# Tuning a nanobody against a DinI family protein

A phenylalanine on a helix offers an aromatic landmark on our target, a DinI family protein from Pasteurellaceae. The site around it combines acidic and hydrophobic helix residues with neighboring strands and loops. Every structure and every effect on binding described here is computed, not measured.

Target sequence: MMQQSIDLALLKPQSIKEPQFLKAIAIVEEKLKQEYPNAIVRVRQSPSMSGLSVFGFGKNGRKEIEFFLENLFNDSYLFDEY

Starting nanobody (VHH): QVQLQESGGGLVQAGGSLRLSCAASGRTFSRLDIGWFRQAPGKEREFVTAIQAIRGFTNYADSVKGRFTISRDNAKNTAYLQMNSLKPEDTAVYYCAGRPSFEDIDSPEYAYWGQGTQVTVSS

Residues are numbered sequentially along each chain, not by an antibody scheme.

In the starting model, the binder's CDR2 loop spans the target's F73 and F79 and its loop from K12 to I16. CDR3 covers target M49 to L52 and reaches the helix bearing F73, while R31 in CDR1 forms salt bridges with target E66 and E70. Each candidate adds a mutation to the running best, and only those that rank better are carried forward.

## 1. G56->N

Problem: What does G56->N, which adds a small polar side chain to CDR2, do to the starting design?

Solution: The candidate ranks better and becomes the running best. Neither residue touches the target steadily. Elsewhere, binder Q52 gains a hydrogen bond to target S50, and binder R31 loses its salt bridge with target E66. The benefit may be indirect, perhaps through loop shape.

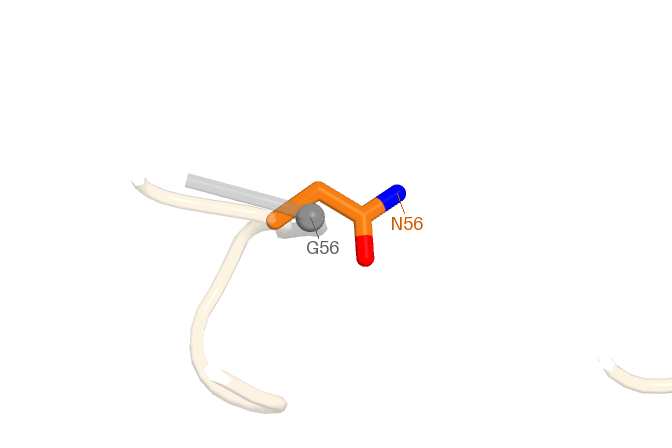
G56->N, with the old side chain gray and the new one orange; target residues, blue in close-ups, are too distant to appear here. Here and below, any dashes link polar atoms that lie close in one sampled model; only those that persist from model to model count as bonds in the text.

## 2. I105->P

Problem: How does a rigid proline fare in CDR3, with I105->P?

Solution: It is predicted to bind worse. Isoleucine rests against target D7, A9, G51 and L52, whereas proline reaches only G51 and L52. Binder D104 also loses its hydrogen bond to target S53. The compact ring probably fits these strands less well.

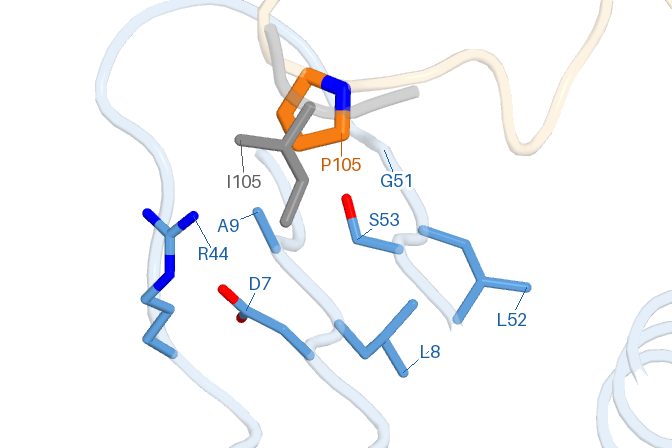
I105->P among target D7, A9, G51, L52 and S53.

## 3. F102->T

Problem: What follows when F102->T replaces a CDR3 aromatic ring with a small polar group?

Solution: The candidate ranks far worse. Phenylalanine lies against target L52, E66, L69 and F73, with its backbone hydrogen-bonded to target R62. The threonine variant cannot be placed reliably on the target, so lost hydrophobic packing is only a plausible explanation.

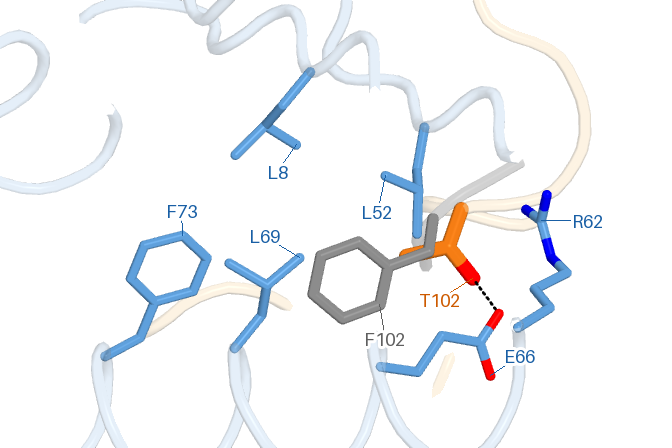
F102->T with target L52, R62, E66, L69 and F73.

## 4. R99->L

Problem: R99->L trades a charged CDR3 side chain for a hydrophobic one. What is the effect?

Solution: A far weaker binder is expected. Leucine preserves the packing with target M49 but cannot make arginine's hydrogen bond to the target S50 backbone. Hydrogen bonds from binder Q52, T58 and D104 to target S50, Q14 and S53, respectively, also disappear, suggesting a disturbance across the interface.

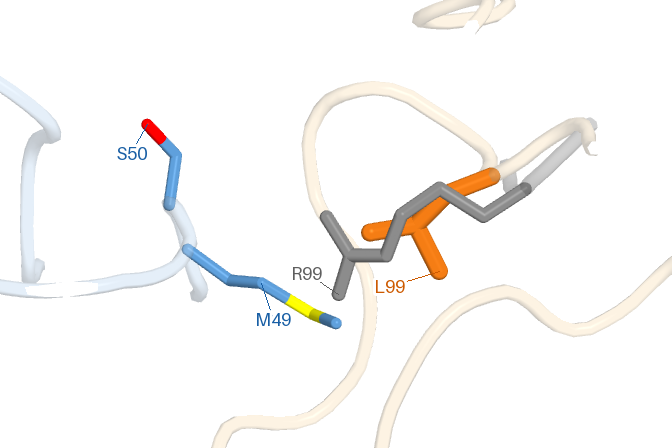
R99->L beside target M49 and S50.

## 5. I105->M

Problem: How does a longer, flexible side chain compare in CDR3, with I105->M?

Solution: It ranks worse. Methionine keeps isoleucine's partners and adds target L8, but binder R55 loses its hydrogen bond to the target F73 backbone, as does binder D104 to target S53. Taken with proline, this suggests that isoleucine's shape matters more than reach.

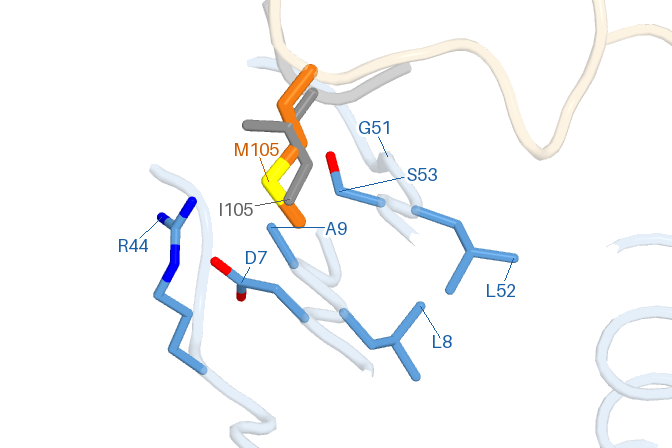
I105->M among target D7, L8, A9, G51 and L52.

## 6. F57->W

Problem: What happens when F57->W enlarges an aromatic side chain in CDR2?

Solution: The candidate is predicted to bind better and becomes the running best. Phenylalanine touches target P13, I16 and F79; tryptophan touches P13, F21 and F79. Binder R55 also gains packing against target F79. The broader ring probably spans this hydrophobic patch more fully.

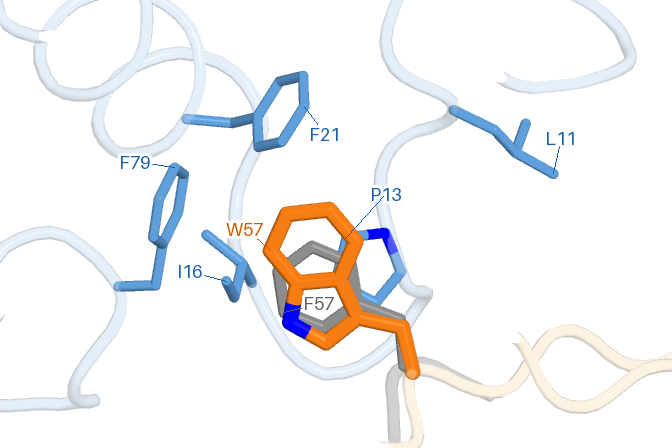
F57->W with target P13, I16, F21 and F79.

## 7. E109->Y

Problem: Does E109->Y, from an acid to an aromatic residue in CDR3, change the ranking?

Solution: It ranks about the same, so E109 stays. Both side chains merely graze target M49, apparently too lightly for their chemistry to matter.

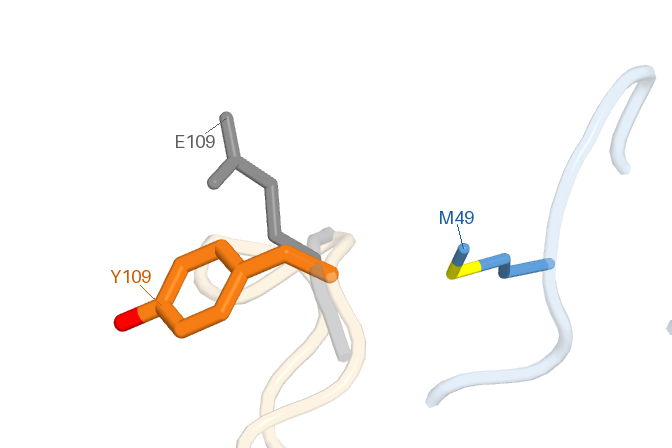
E109->Y near target M49.

## 8. R55->G

Problem: What comes of removing a CDR2 side chain with R55->G?

Solution: The candidate is predicted to bind far worse. In the running best, arginine hydrogen-bonds to the target F73 backbone, lies along F73 and F79, and forms a salt bridge with target D80. Glycine only brushes target N74. A long side chain with a positive tip seems well matched to this aromatic and acidic surface.

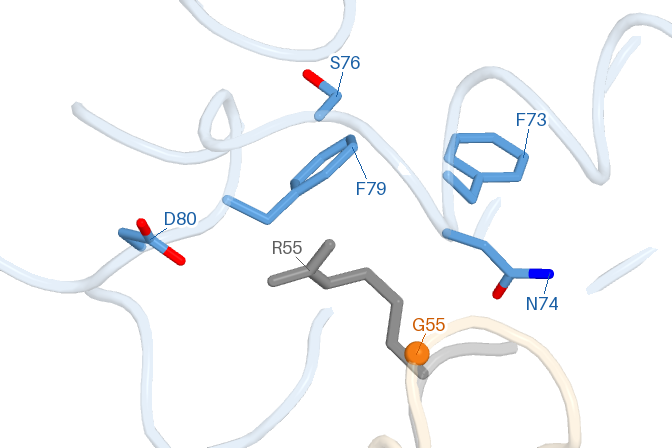
R55->G with target F73, N74, F79 and D80.

## 9. Q52->F

Problem: Q52->F exchanges a CDR2 amide for an aromatic ring. How does it rank?

Solution: It ranks worse. Glutamine's hydrogen bonds to target S50 and the L11 backbone give way to packing against L11. Binder T58 loses its backbone bond with target Q14, and binder N59 leaves target L11 and K12 for a bond to the Q14 backbone. The ring appears to unsettle a polar network.

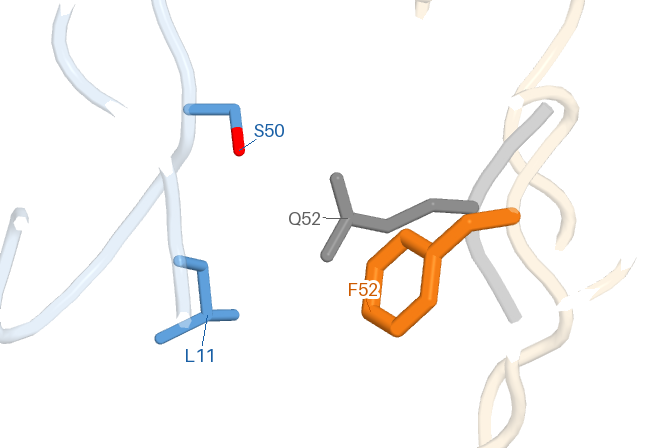
Q52->F beside target L11 and S50.

## 10. P108->A

Problem: What does freeing the CDR3 backbone with P108->A do?

Solution: Predicted binding is essentially unchanged, and P108 stays. Proline and alanine each just skim target M49, and the ring's rigidity seems dispensable here.

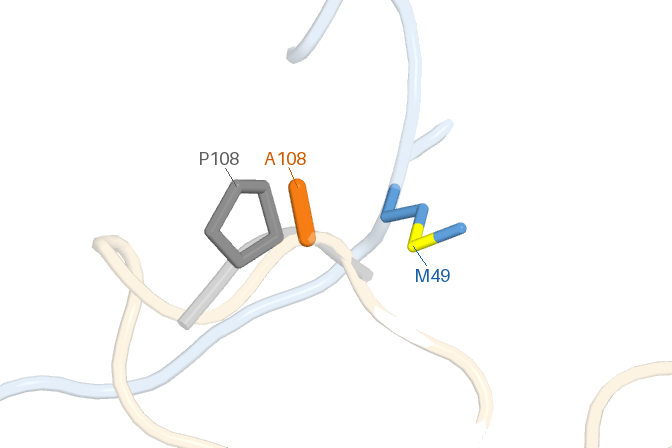
P108->A near target M49.

## 11. D104->S

Problem: How does the design respond when D104->S removes a negative charge from CDR3?

Solution: It ranks about level with the running best, which keeps D104. In this comparison, either residue makes only glancing contact with target L52, S53 and R62, so the charge probably contributes little.

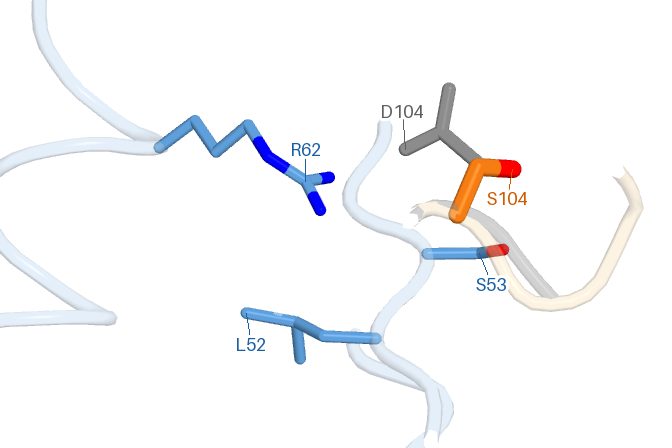
D104->S with target L52, S53 and R62.

## 12. R99->I

Problem: What is the effect of a beta-branched side chain in CDR3, with R99->I?

Solution: The candidate is expected to be a weaker binder. Isoleucine hardly reaches target M49 and lacks arginine's bond to the target S50 backbone. Leucine also loses that bond, which points to a need for a long hydrogen-bond donor.

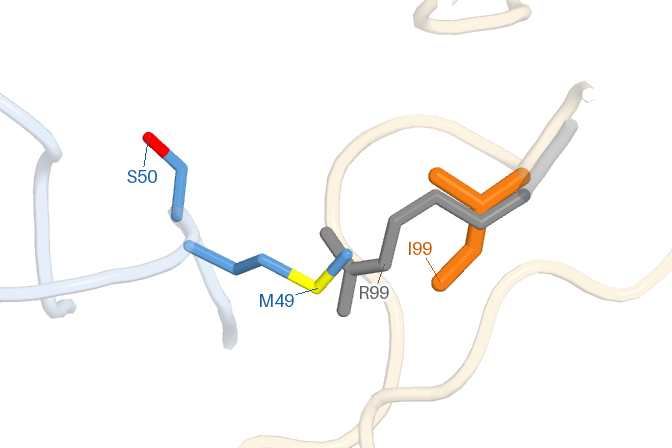
R99->I beside target M49 and S50.

## 13. R55->L

Problem: R55->L puts a hydrophobic side chain in CDR2. How does it compare with arginine?

Solution: It ranks far worse. No dependable bound arrangement emerges, so leucine's contacts are unknown. Together with glycine, it suggests that arginine's combination matters: packing against target F73 and F79, a backbone hydrogen bond, and a charge near target D80.

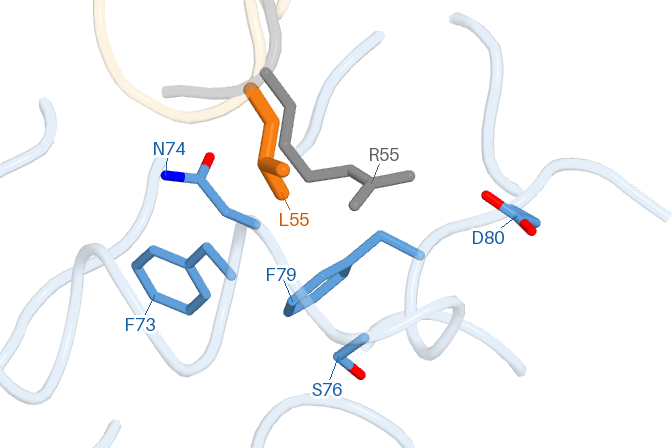
R55->L with target F73, S76, F79 and D80.

## 14. F102->L

Problem: What happens when F102->L turns an aromatic CDR3 residue into an aliphatic one?

Solution: A stronger binder is expected, and this candidate becomes the running best. The backbone bond to target R62 persists, while packing moves from target L52, E66, L69 and F73 to S50 and G51. Given the threonine result, a sizable hydrophobic group seems useful, though the contacts do not explain why leucine outranks phenylalanine.

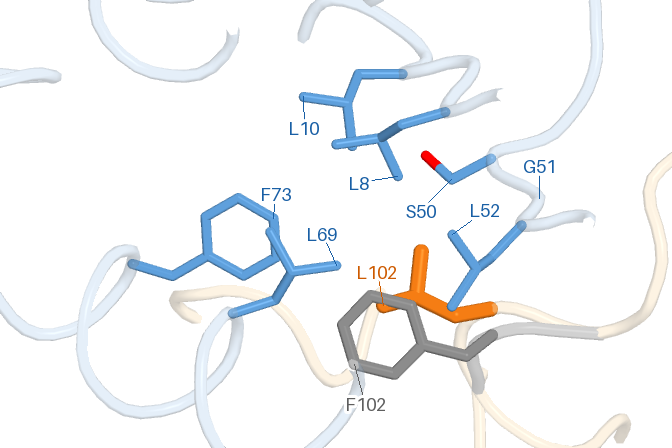
F102->L among target S50, G51, L52, L69 and F73.

## 15. T58->K

Problem: Does adding a positive charge to CDR2 with T58->K make a difference?

Solution: The ranking hardly moves, and T58 stays. Both residues bond to target Q14 backbone to backbone, which may explain the tolerance. Binder W57 and N59 lose packing with target I16 and L11, respectively, at no evident cost.

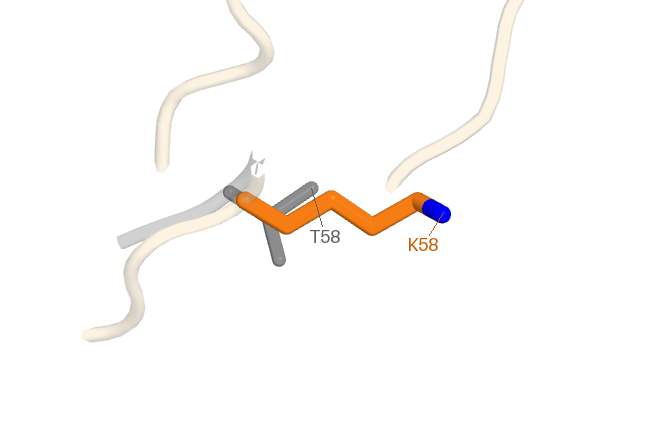
T58->K, with no target residue near enough to be drawn.

## 16. Q52->F

Problem: How does Q52->F fare now that the binder carries L102?

Solution: It is again predicted to bind worse. Packing against target L11 replaces the hydrogen bonds to L11 and S50, and binder T58 loses its bond with target Q14. Binder N59 trades target L11 for the Q14 backbone, while binder L102 trades target S50 for L69. The repeat supports a role for glutamine's polar tip.

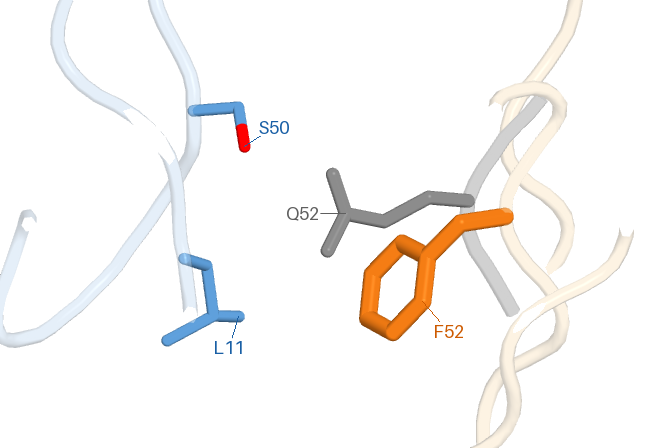
Q52->F with target L11 and S50.

## 17. W57->L

Problem: What does W57->L, from aromatic to aliphatic in CDR2, bring?

Solution: The candidate ranks far worse. Tryptophan now covers target P13, I16, F21 and F79, of which leucine retains only P13. Binder N59 also slips off target L11, and binder L102 off target S50 and G51. The order of tryptophan, phenylalanine, then leucine suggests that this patch rewards a broad aromatic surface.

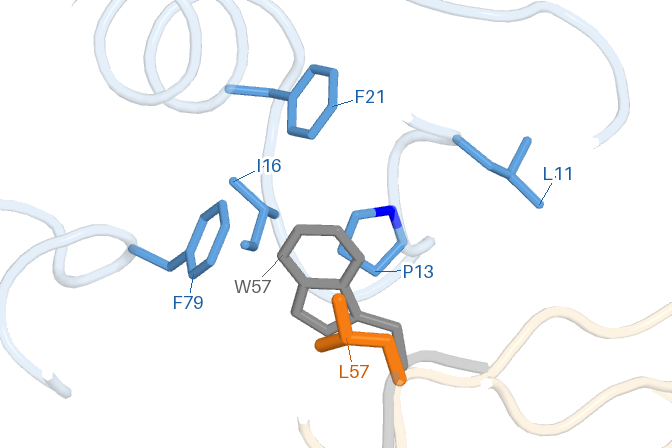
W57->L with target P13, I16, F21 and F79.

## 18. N59->Y

Problem: N59->Y gives CDR2 a ring bearing a hydroxyl group. What is the outcome?

Solution: It is predicted to bind worse. Asparagine touches target L11 and hydrogen-bonds to the K12 backbone. Tyrosine bonds to the L11 backbone instead and lies across target L11, K12 and P13. However, binder Q52 and T58 lose their bonds to target L11 and Q14, and binder R55 loses packing with target F73. The ring may gain its contacts at its neighbors' expense.

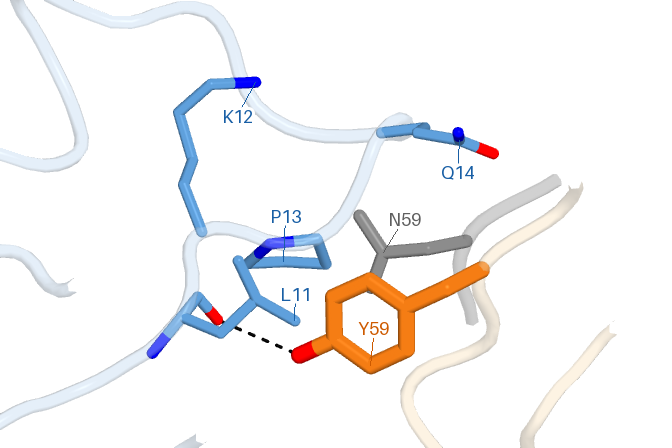
N59->Y beside target L11, K12, P13 and Q14.

## 19. N59->W

Problem: How does a larger ring system do at the same position, with N59->W?

Solution: This is expected to be a far weaker binder. Tryptophan leans on target L11 and Q14 but gives up the hydrogen bond to the K12 backbone. Both aromatic replacements lose that bond, so a small polar residue probably fits this loop better.

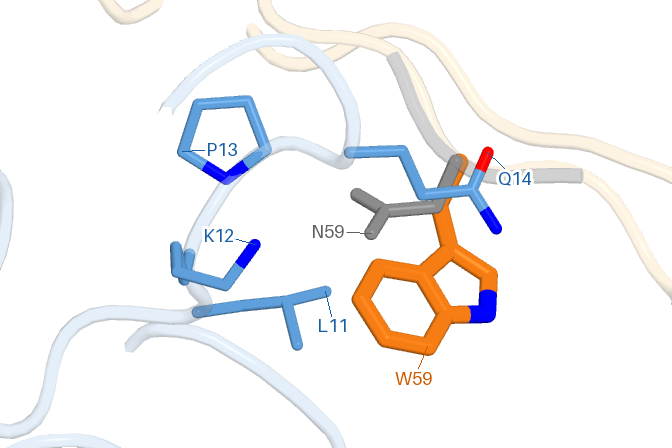
N59->W beside target L11, K12, P13 and Q14.

## The overall best design

The best design carries G56->N + F57->W + F102->L. It ranks far better than the start, and its interface is predicted with confidence.

Final sequence: QVQLQESGGGLVQAGGSLRLSCAASGRTFSRLDIGWFRQAPGKEREFVTAIQAIRNWTNYADSVKGRFTISRDNAKNTAYLQMNSLKPEDTAVYYCAGRPSLEDIDSPEYAYWGQGTQVTVSS

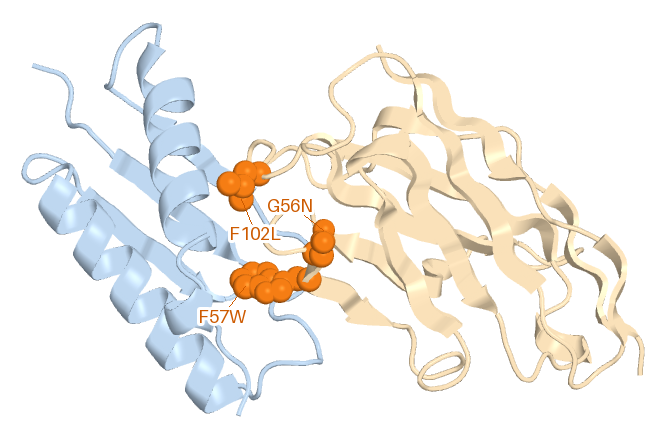
The final complex, with the target pale blue, the binder pale orange and the side chains from G56->N + F57->W + F102->L as orange spheres.

## What this target wants from a binder

In CDR2, the predictions favor a large aromatic residue at 57, with tryptophan covering target P13, I16, F21 and F79. They favor arginine at 55, which joins binder I54 against target F73 and bonds to the F73 backbone. Amides suit binder positions 52 and 59, where they reach the backbone of target L11 and K12. Asparagine is preferred to glycine at 56, despite making no steady contact.

In CDR3, the predictions favor arginine at 99 for target M49 and S50, leucine at 102 beside target S50 and G51, and isoleucine at 105 across the target's strands. Backbone hydrogen bonds from binder T58 and E103 to target Q14 and L52 also join the chains.

Binder positions 58, 104, 108 and 109 tolerate the mutations tried, without predicted gain. The changes to avoid are replacing R55 or R99 with a nonpolar residue, putting aromatic rings at 52 or 59, shrinking 57, placing threonine at 102, and using proline or methionine at 105. On this target, extra packing tends to rank worse when it displaces existing hydrogen bonds.